Substitutions in a minibinder against DCN1-like protein

Target, DCN1-like protein: MNKLKSSQKDKVQQFMIFTQSSEKTAVSCLFQNDWKLDVATDNFFQNPKLYVRESLKGSLDRKNLEQLYNRYKDPHDENKIGVDGIQQFCDDLALDPASISVLIIAWKFRAATQCEFSKQEFMDSMTELGCDSIAKLKAQITKMEKELKEPG

Starting binder: PPPLFFFGSPRYPRETYPTPREGVEAYLEYLRNHVEEQGPSGDPLIRHAFRNFARYAREAYGEEHREELDRLIAEAERRLEEAMRERRARQ

A model of the two together, with the target as the first chain:
């Protein structure tokens, strides 16, 4: 990043060489470990997916995502979204049943159980997509629809 | 708008399509429309959707229909793949 000090830029370069990671991952991991290269490198190899996920979390409003989940959660089981919540979710997205968007959502949200999402599945899927609002999710769906129409 | 097998609700398939044949044919027709609309780039997504449907249909129609459903699913998969091949032949 252009906002890094010279000493920090050097640590980012060394981290990237040692871990073969992206610059974004290197900055995130170094930041979380007080810019101590040896500590950050050790933590990266122990938990590489954690540091990628932490970088994504830094760009999302957790409160907004929790409020969104609460809109859809089952009134009798707060740890899942049931049939009625899924219907409301689709309605909020204004999903066209004739559109490929229905299949894209089913693919990206990887529902493990028929007609429900666990809270963790919802939170993980939204985080992976970089979305903490319906508006952001609609934009991602539109982007993915356009990408599907492009050959290869 | 007609109900879809979105997220594979067991209540929706059996309530709307009481027999395995009705359910499988409805979903196959839905997916065939996407085969024509999306071209080859959509084929992996459409195959994924069919496999999700098959898993949910086995659950929704129950064990007493398992053998018939498995035959219908296998036939529907062959028909879906043929639709993909036929579309490619027209390009």

None of these binders has been made or assayed, and every structure and binding effect described here is a computed prediction.

1. There is reason to expect that H48F leaves binding about as strong as in the parent, the best design so far and here the starting sequence. H48, in the binder's second helix, lies against the target's W107. The phenylalanine keeps that contact and, as the binder repositions, also meets target F31, Q32 and A106, while binder F7 picks up target V102. However, the backbone hydrogen bond between binder F7 and target C115 goes, as does the bond from binder R55 to the backbone of target A112. Gains and losses may simply cancel, and H48 stays.

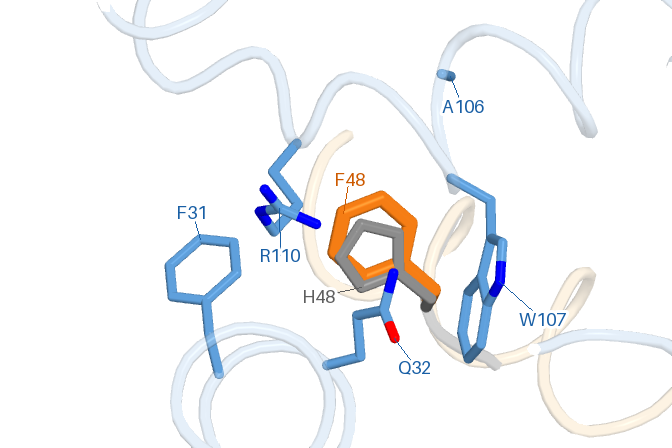
H48F near target F31, Q32, A106, W107 and R110, with the parent overlaid on the mutant's pose; in the close-ups the old side chain is gray, the new one orange and the target blue. In every panel, a dashed line is a polar contact in that particular model; the text goes by what most predictions agree on, which may be fewer bonds.

2. For S9N, the prediction is no appreciable effect on binding. S9 sits in the binder's N-terminal loop and only grazes the target's Q114 and C115, and the asparagine makes no consistent contact at all. The serine probably contributes little, so there is little to lose. The parent is unchanged.

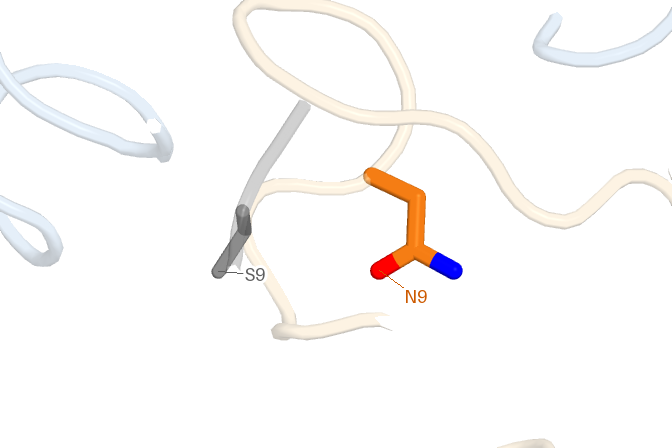
S9N, with the parent overlaid on the mutant's pose and no target residue near enough to show.

3. Following A60F, the binder is expected to hold the target about as tightly as before. A60, in the second helix, just brushes target Q114, and the much larger ring finds no lasting partner. Elsewhere, binder Y30 moves its hydrogen bond from the backbone of target P97 to that of S99, binder H34 leaves target L103, and the F7 bond to target C115 is lost. Added bulk at this edge seems to buy nothing, and the alanine is kept.

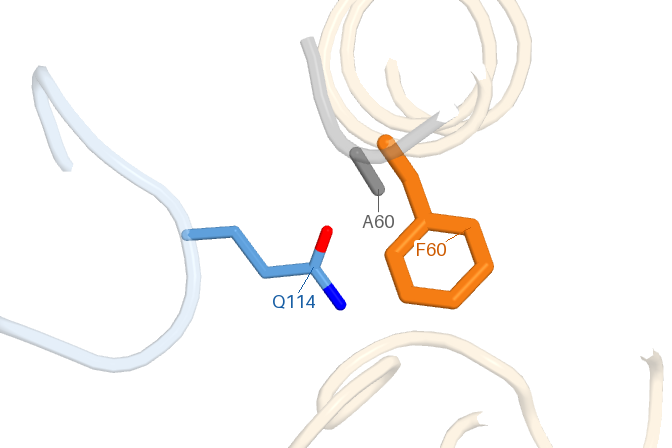
A60F beside target Q114.

4. We can expect L45F to make binding much weaker. L45, in the second helix, nestles among the target's I100, L103, I104 and W107, a hydrophobic patch on one helix. The mutant cannot be placed reliably on the target, so there are no new contacts to interpret. My inference is that the site has limited room and a rigid aromatic ring does not fit, however suitable its hydrophobicity. The substitution is dropped.

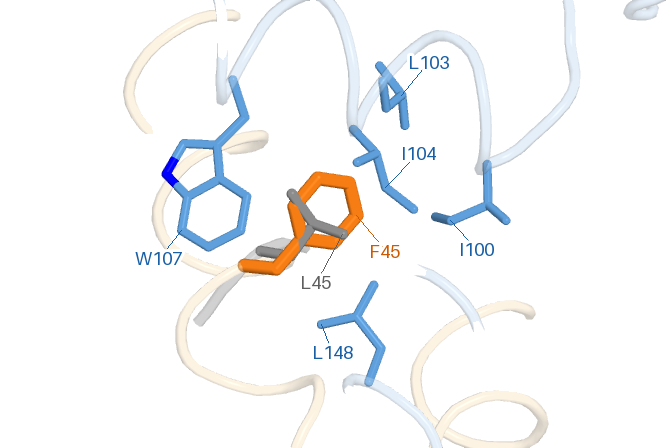
L45F with target I100, L103, I104, W107 and L148.

5. F6Y comes out essentially neutral for predicted binding. In the parent, F6 of the N-terminal loop rests against target C90 and I105. The tyrosine lies against A106 and A111 instead, and its neighbor F7 loses the backbone bond to target C115. The hydroxyl may steer the ring away from its nonpolar site, but the loop appears to find an equivalent arrangement. F6 remains.

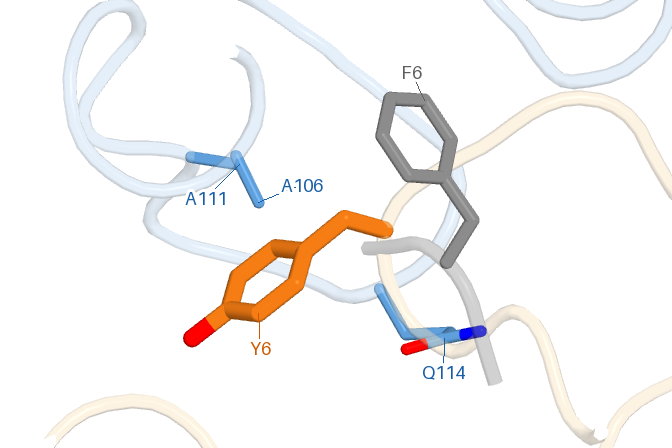
F6Y near target A106, A111 and Q114, with the parent superimposed on the mutant's pose.

6. With S9L, the binder should, by prediction, bind much as the parent does. Where the serine skims target Q114 and C115, the leucine skims only Q114. The binder settles a little differently, giving up the contacts of its F7 backbone and P10 with target C115, and of its H34 with target L103. Neither a polar nor a greasy replacement finds a real partner here, which suggests that position 9 is peripheral. S9 is retained.

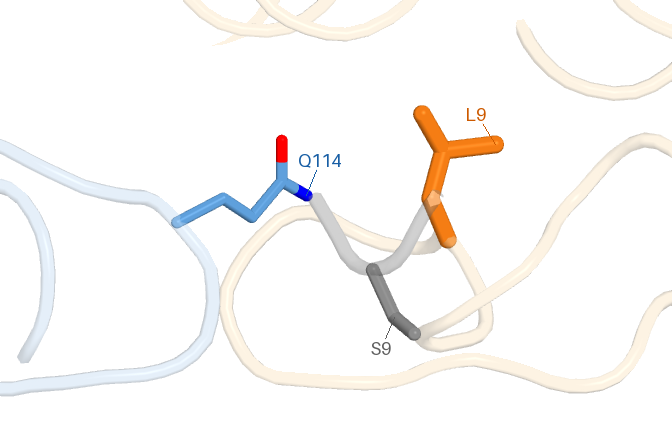
S9L beside target Q114, with the parent superimposed on the mutant's pose.

7. There is reason to think that F6V makes predicted binding neither stronger nor weaker. The small branched side chain trades the ring's contacts with target C90 and I105 for one with V102, and the bond between binder F7 and target C115 again disappears. Since phenylalanine, tyrosine and valine fare alike, this loop position seems able to use several neighboring bits of nonpolar surface. The parent stands.

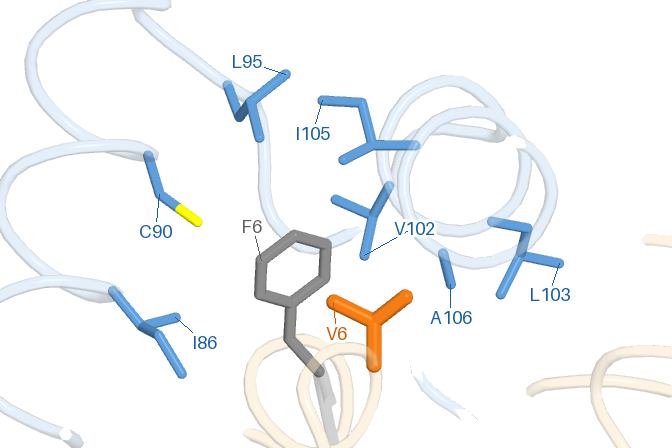
F6V among target I86, C90, L95, V102, L103, I105 and A106.

8. Q38R is predicted to be strongly unfavorable. Q38, in the binder's first helix, lies against target I100, and with arginine there the modelled complex has no dependable arrangement. The explanation can only be tentative: a long, positively charged side chain would be poorly accommodated beside the nonpolar I100 and L148 of the target, and could be repelled by its nearby K149. The arginine is not kept.

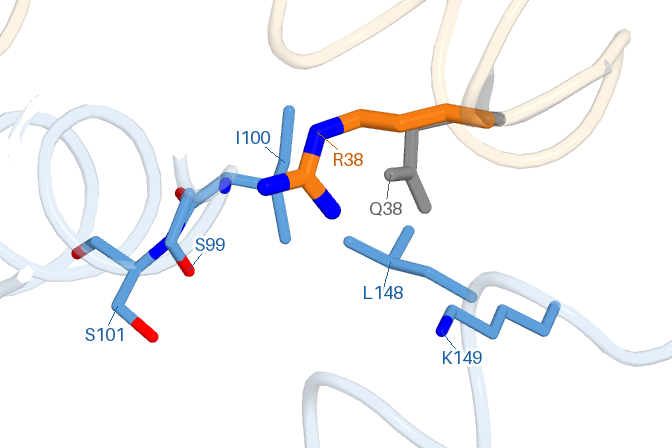
Q38R near target S99, I100, S101, L148 and K149, with the mutant overlaid on the parent's pose.

9. After Y56F, the expected grip on the target is about the same. Y56, in the second helix, hydrogen-bonds to the backbone of target A111 and leans on Q114. Removing the hydroxyl removes the bond but leaves the ring against Q114, while binder F7 and P10 lose their holds on target C115. The hydroxyl therefore looks dispensable, perhaps because water can satisfy that backbone about as well. The tyrosine stays.

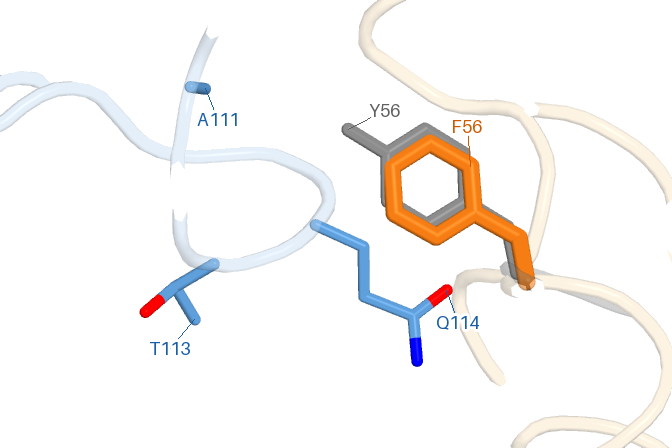
Y56F with target A111, T113 and Q114.

10. We have grounds to expect little change in binding from P10V. The proline, in the N-terminal loop, sits against target Q114 and C115, and the similarly sized valine touches both. The F7 backbone bond to target C115 is lost once more, without evident cost. The loop apparently does not depend on proline's rigidity, and the parent is left as it is.

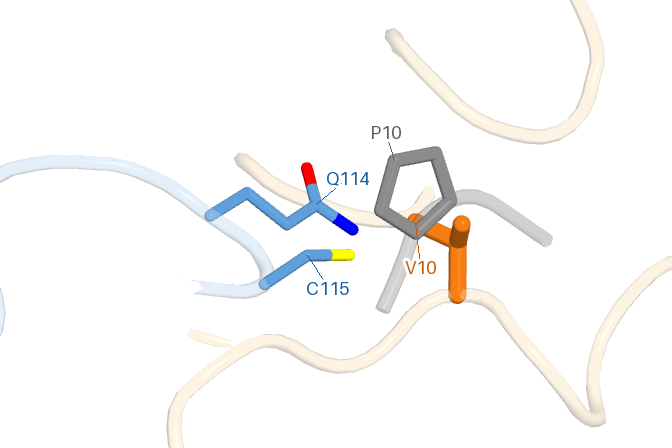
P10V against target Q114 and C115.

11. P10A has, in the prediction, no real effect on binding. The alanine is too short to keep the proline's contacts with target Q114 and C115 and only brushes the latter, while the backbone of binder L4 gains a hydrogen bond to Q114. That bond may compensate, or the side chain at position 10 may never have mattered much. P10 is kept.

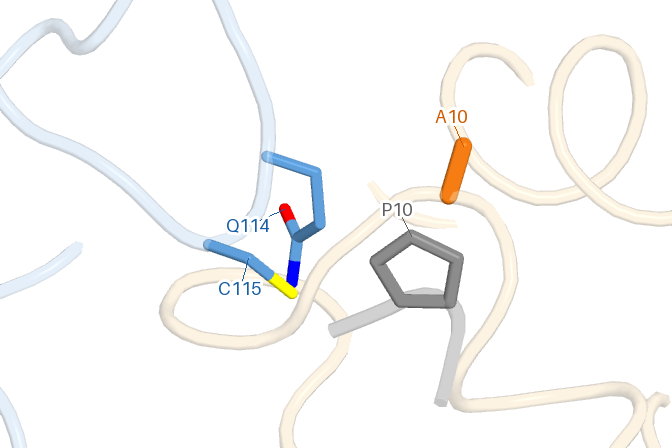
P10A beside target Q114 and C115.

12. Following L45V, the binder is predicted to bind more tightly. The valine keeps the leucine's contacts with target L103, I104 and W107, and exchanges I100 for L148. The binder reseats itself, and its N52 gains a hydrogen bond to the backbone of target A111. Binder F7 loses its bond to target C115, P10 comes away from that residue, and Y30 loses its bond to the backbone of target P97. Taken with L45F, this suggests that a smaller hydrophobic side chain lets the second helix sit better against the target. The L45V mutant becomes the parent.

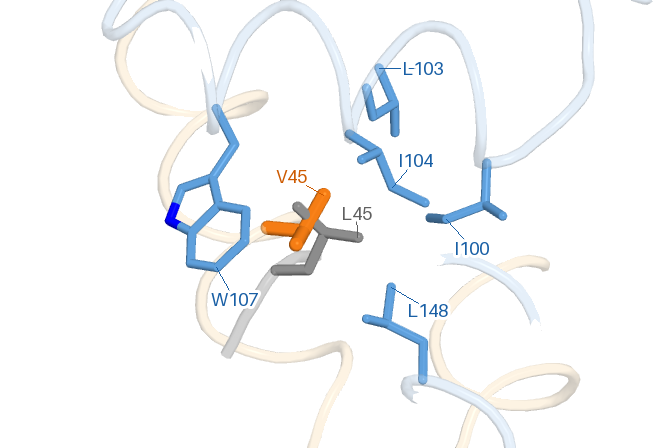
L45V with target I100, L103, I104, W107 and L148.

13. There is reason to expect that H34Y weakens binding. In the new parent, H34 of the first helix hydrogen-bonds to the backbone of target A98 and touches S99 and I100. The tyrosine keeps all this, adds a bond to the S99 backbone and reaches L103. The binder moves, with its F6 gaining target I86, I105 and A106, and its Y30 losing target L103. The contacts look richer and do not readily explain the result, although the larger ring may displace Y30 and disturb the fit. H34 is retained.

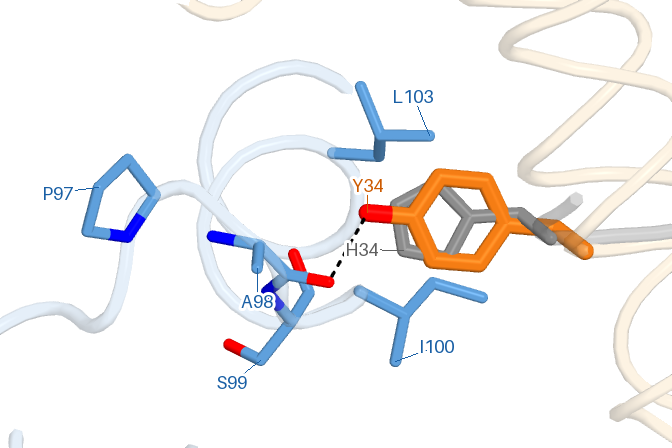
H34Y with target P97, A98, S99, I100 and L103.

14. For P44G, the predicted effect is very unfavorable. P44, early in the second helix, has only a glancing contact with target W107, and the glycine has no persistent one. The binder changes its seating: its Y30 and S41 gain bonds to the backbones of target P97 and L148, respectively, but V45 loses target I104 and N52 loses its bond to target A111. The proline's own contact seems too slight to account for this. More likely it steadies the start of the helix that presents V45, and flexible glycine does not. The proline stays.

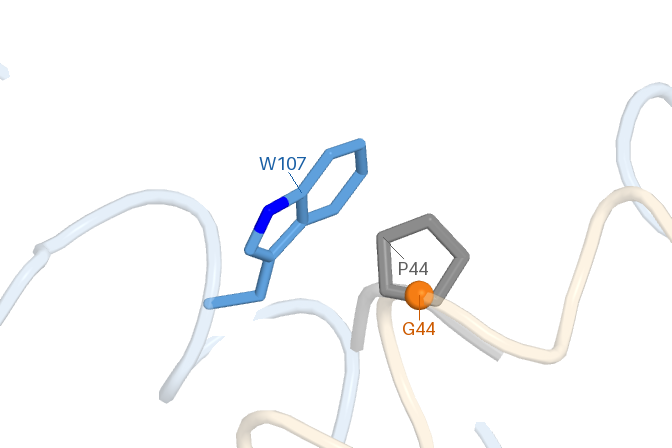
P44G beside target W107.

15. With Q38M, the binder is expected to hold the target more tightly than its parent does. The glutamine touches only target I100, whereas the methionine also reaches L148 and K149. Binder L4 comes off target P97, and binder H34 off target S99. A flexible, uncharged, hydrophobic side chain plausibly suits the isoleucine, the leucine and the aliphatic stem of the lysine. That reading also fits Q38R, although the arginine was tried before L45V was in place. The methionine is carried forward.

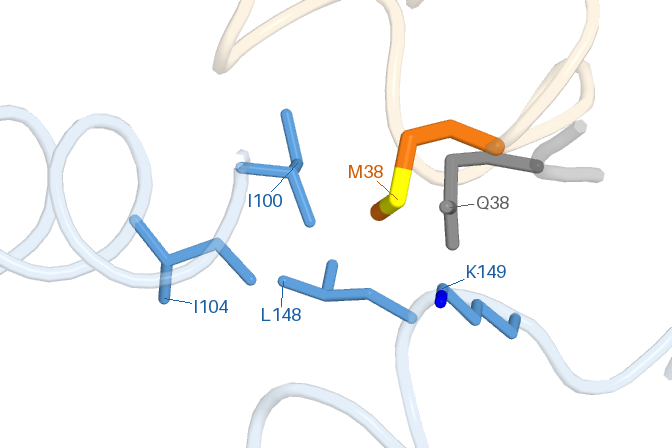
Q38M with target I100, I104, L148 and K149.

The best design overall is L45V+Q38M, predicted to bind far better than the starting binder and with a confidently modelled interface.

Final binder: PPPLFFFGSPRYPRETYPTPREGVEAYLEYLRNHVEEMGPSGDPVIRHAFRNFARYAREAYGEEHREELDRLIAEAERRLEEAMRERRARQ

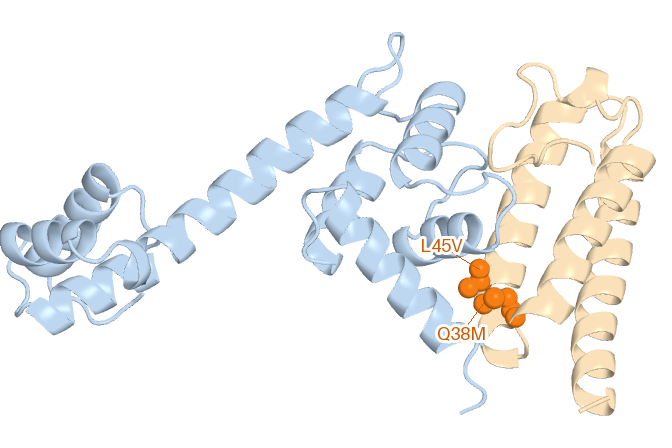
The final complex, with the target pale blue, the binder pale orange and the side chains that differ from the start as orange spheres.

The predictions favor a binder that covers the target's I100, L103, I104, W107 and L148 with well-sized nonpolar side chains. Binder position 45 does best with a compact one, valine, and position 38 with a flexible one, methionine. Around them, binder Y30 and A49 meet target L103, H34 meets I100, S41 meets L148 and H48 meets W107, while F7 in the loop covers target I86 and V102.

Polar contacts line the rim of the final model. Binder Y30 bonds to the backbone of target A98, H48 and N52 to that of A111, and R55 to that of A112, while Y27 bonds to target Q114. Binder R11 forms a salt bridge with target D84, and binder E37 forms one with target K149, though it also lies near the like-charged target E145. Most of these were not probed by substitution, so their individual worth is uncertain.

Binder positions 6, 9, 10, 48, 56 and 60 tolerate the replacements tried, and the backbone bond from F7 to target C115 appears expendable. The predictions argue against phenylalanine at 45, arginine at 38, tyrosine at 34 and glycine in place of P44. On this surface, fit and a steady helix seem to count for more than extra bulk or extra contacts.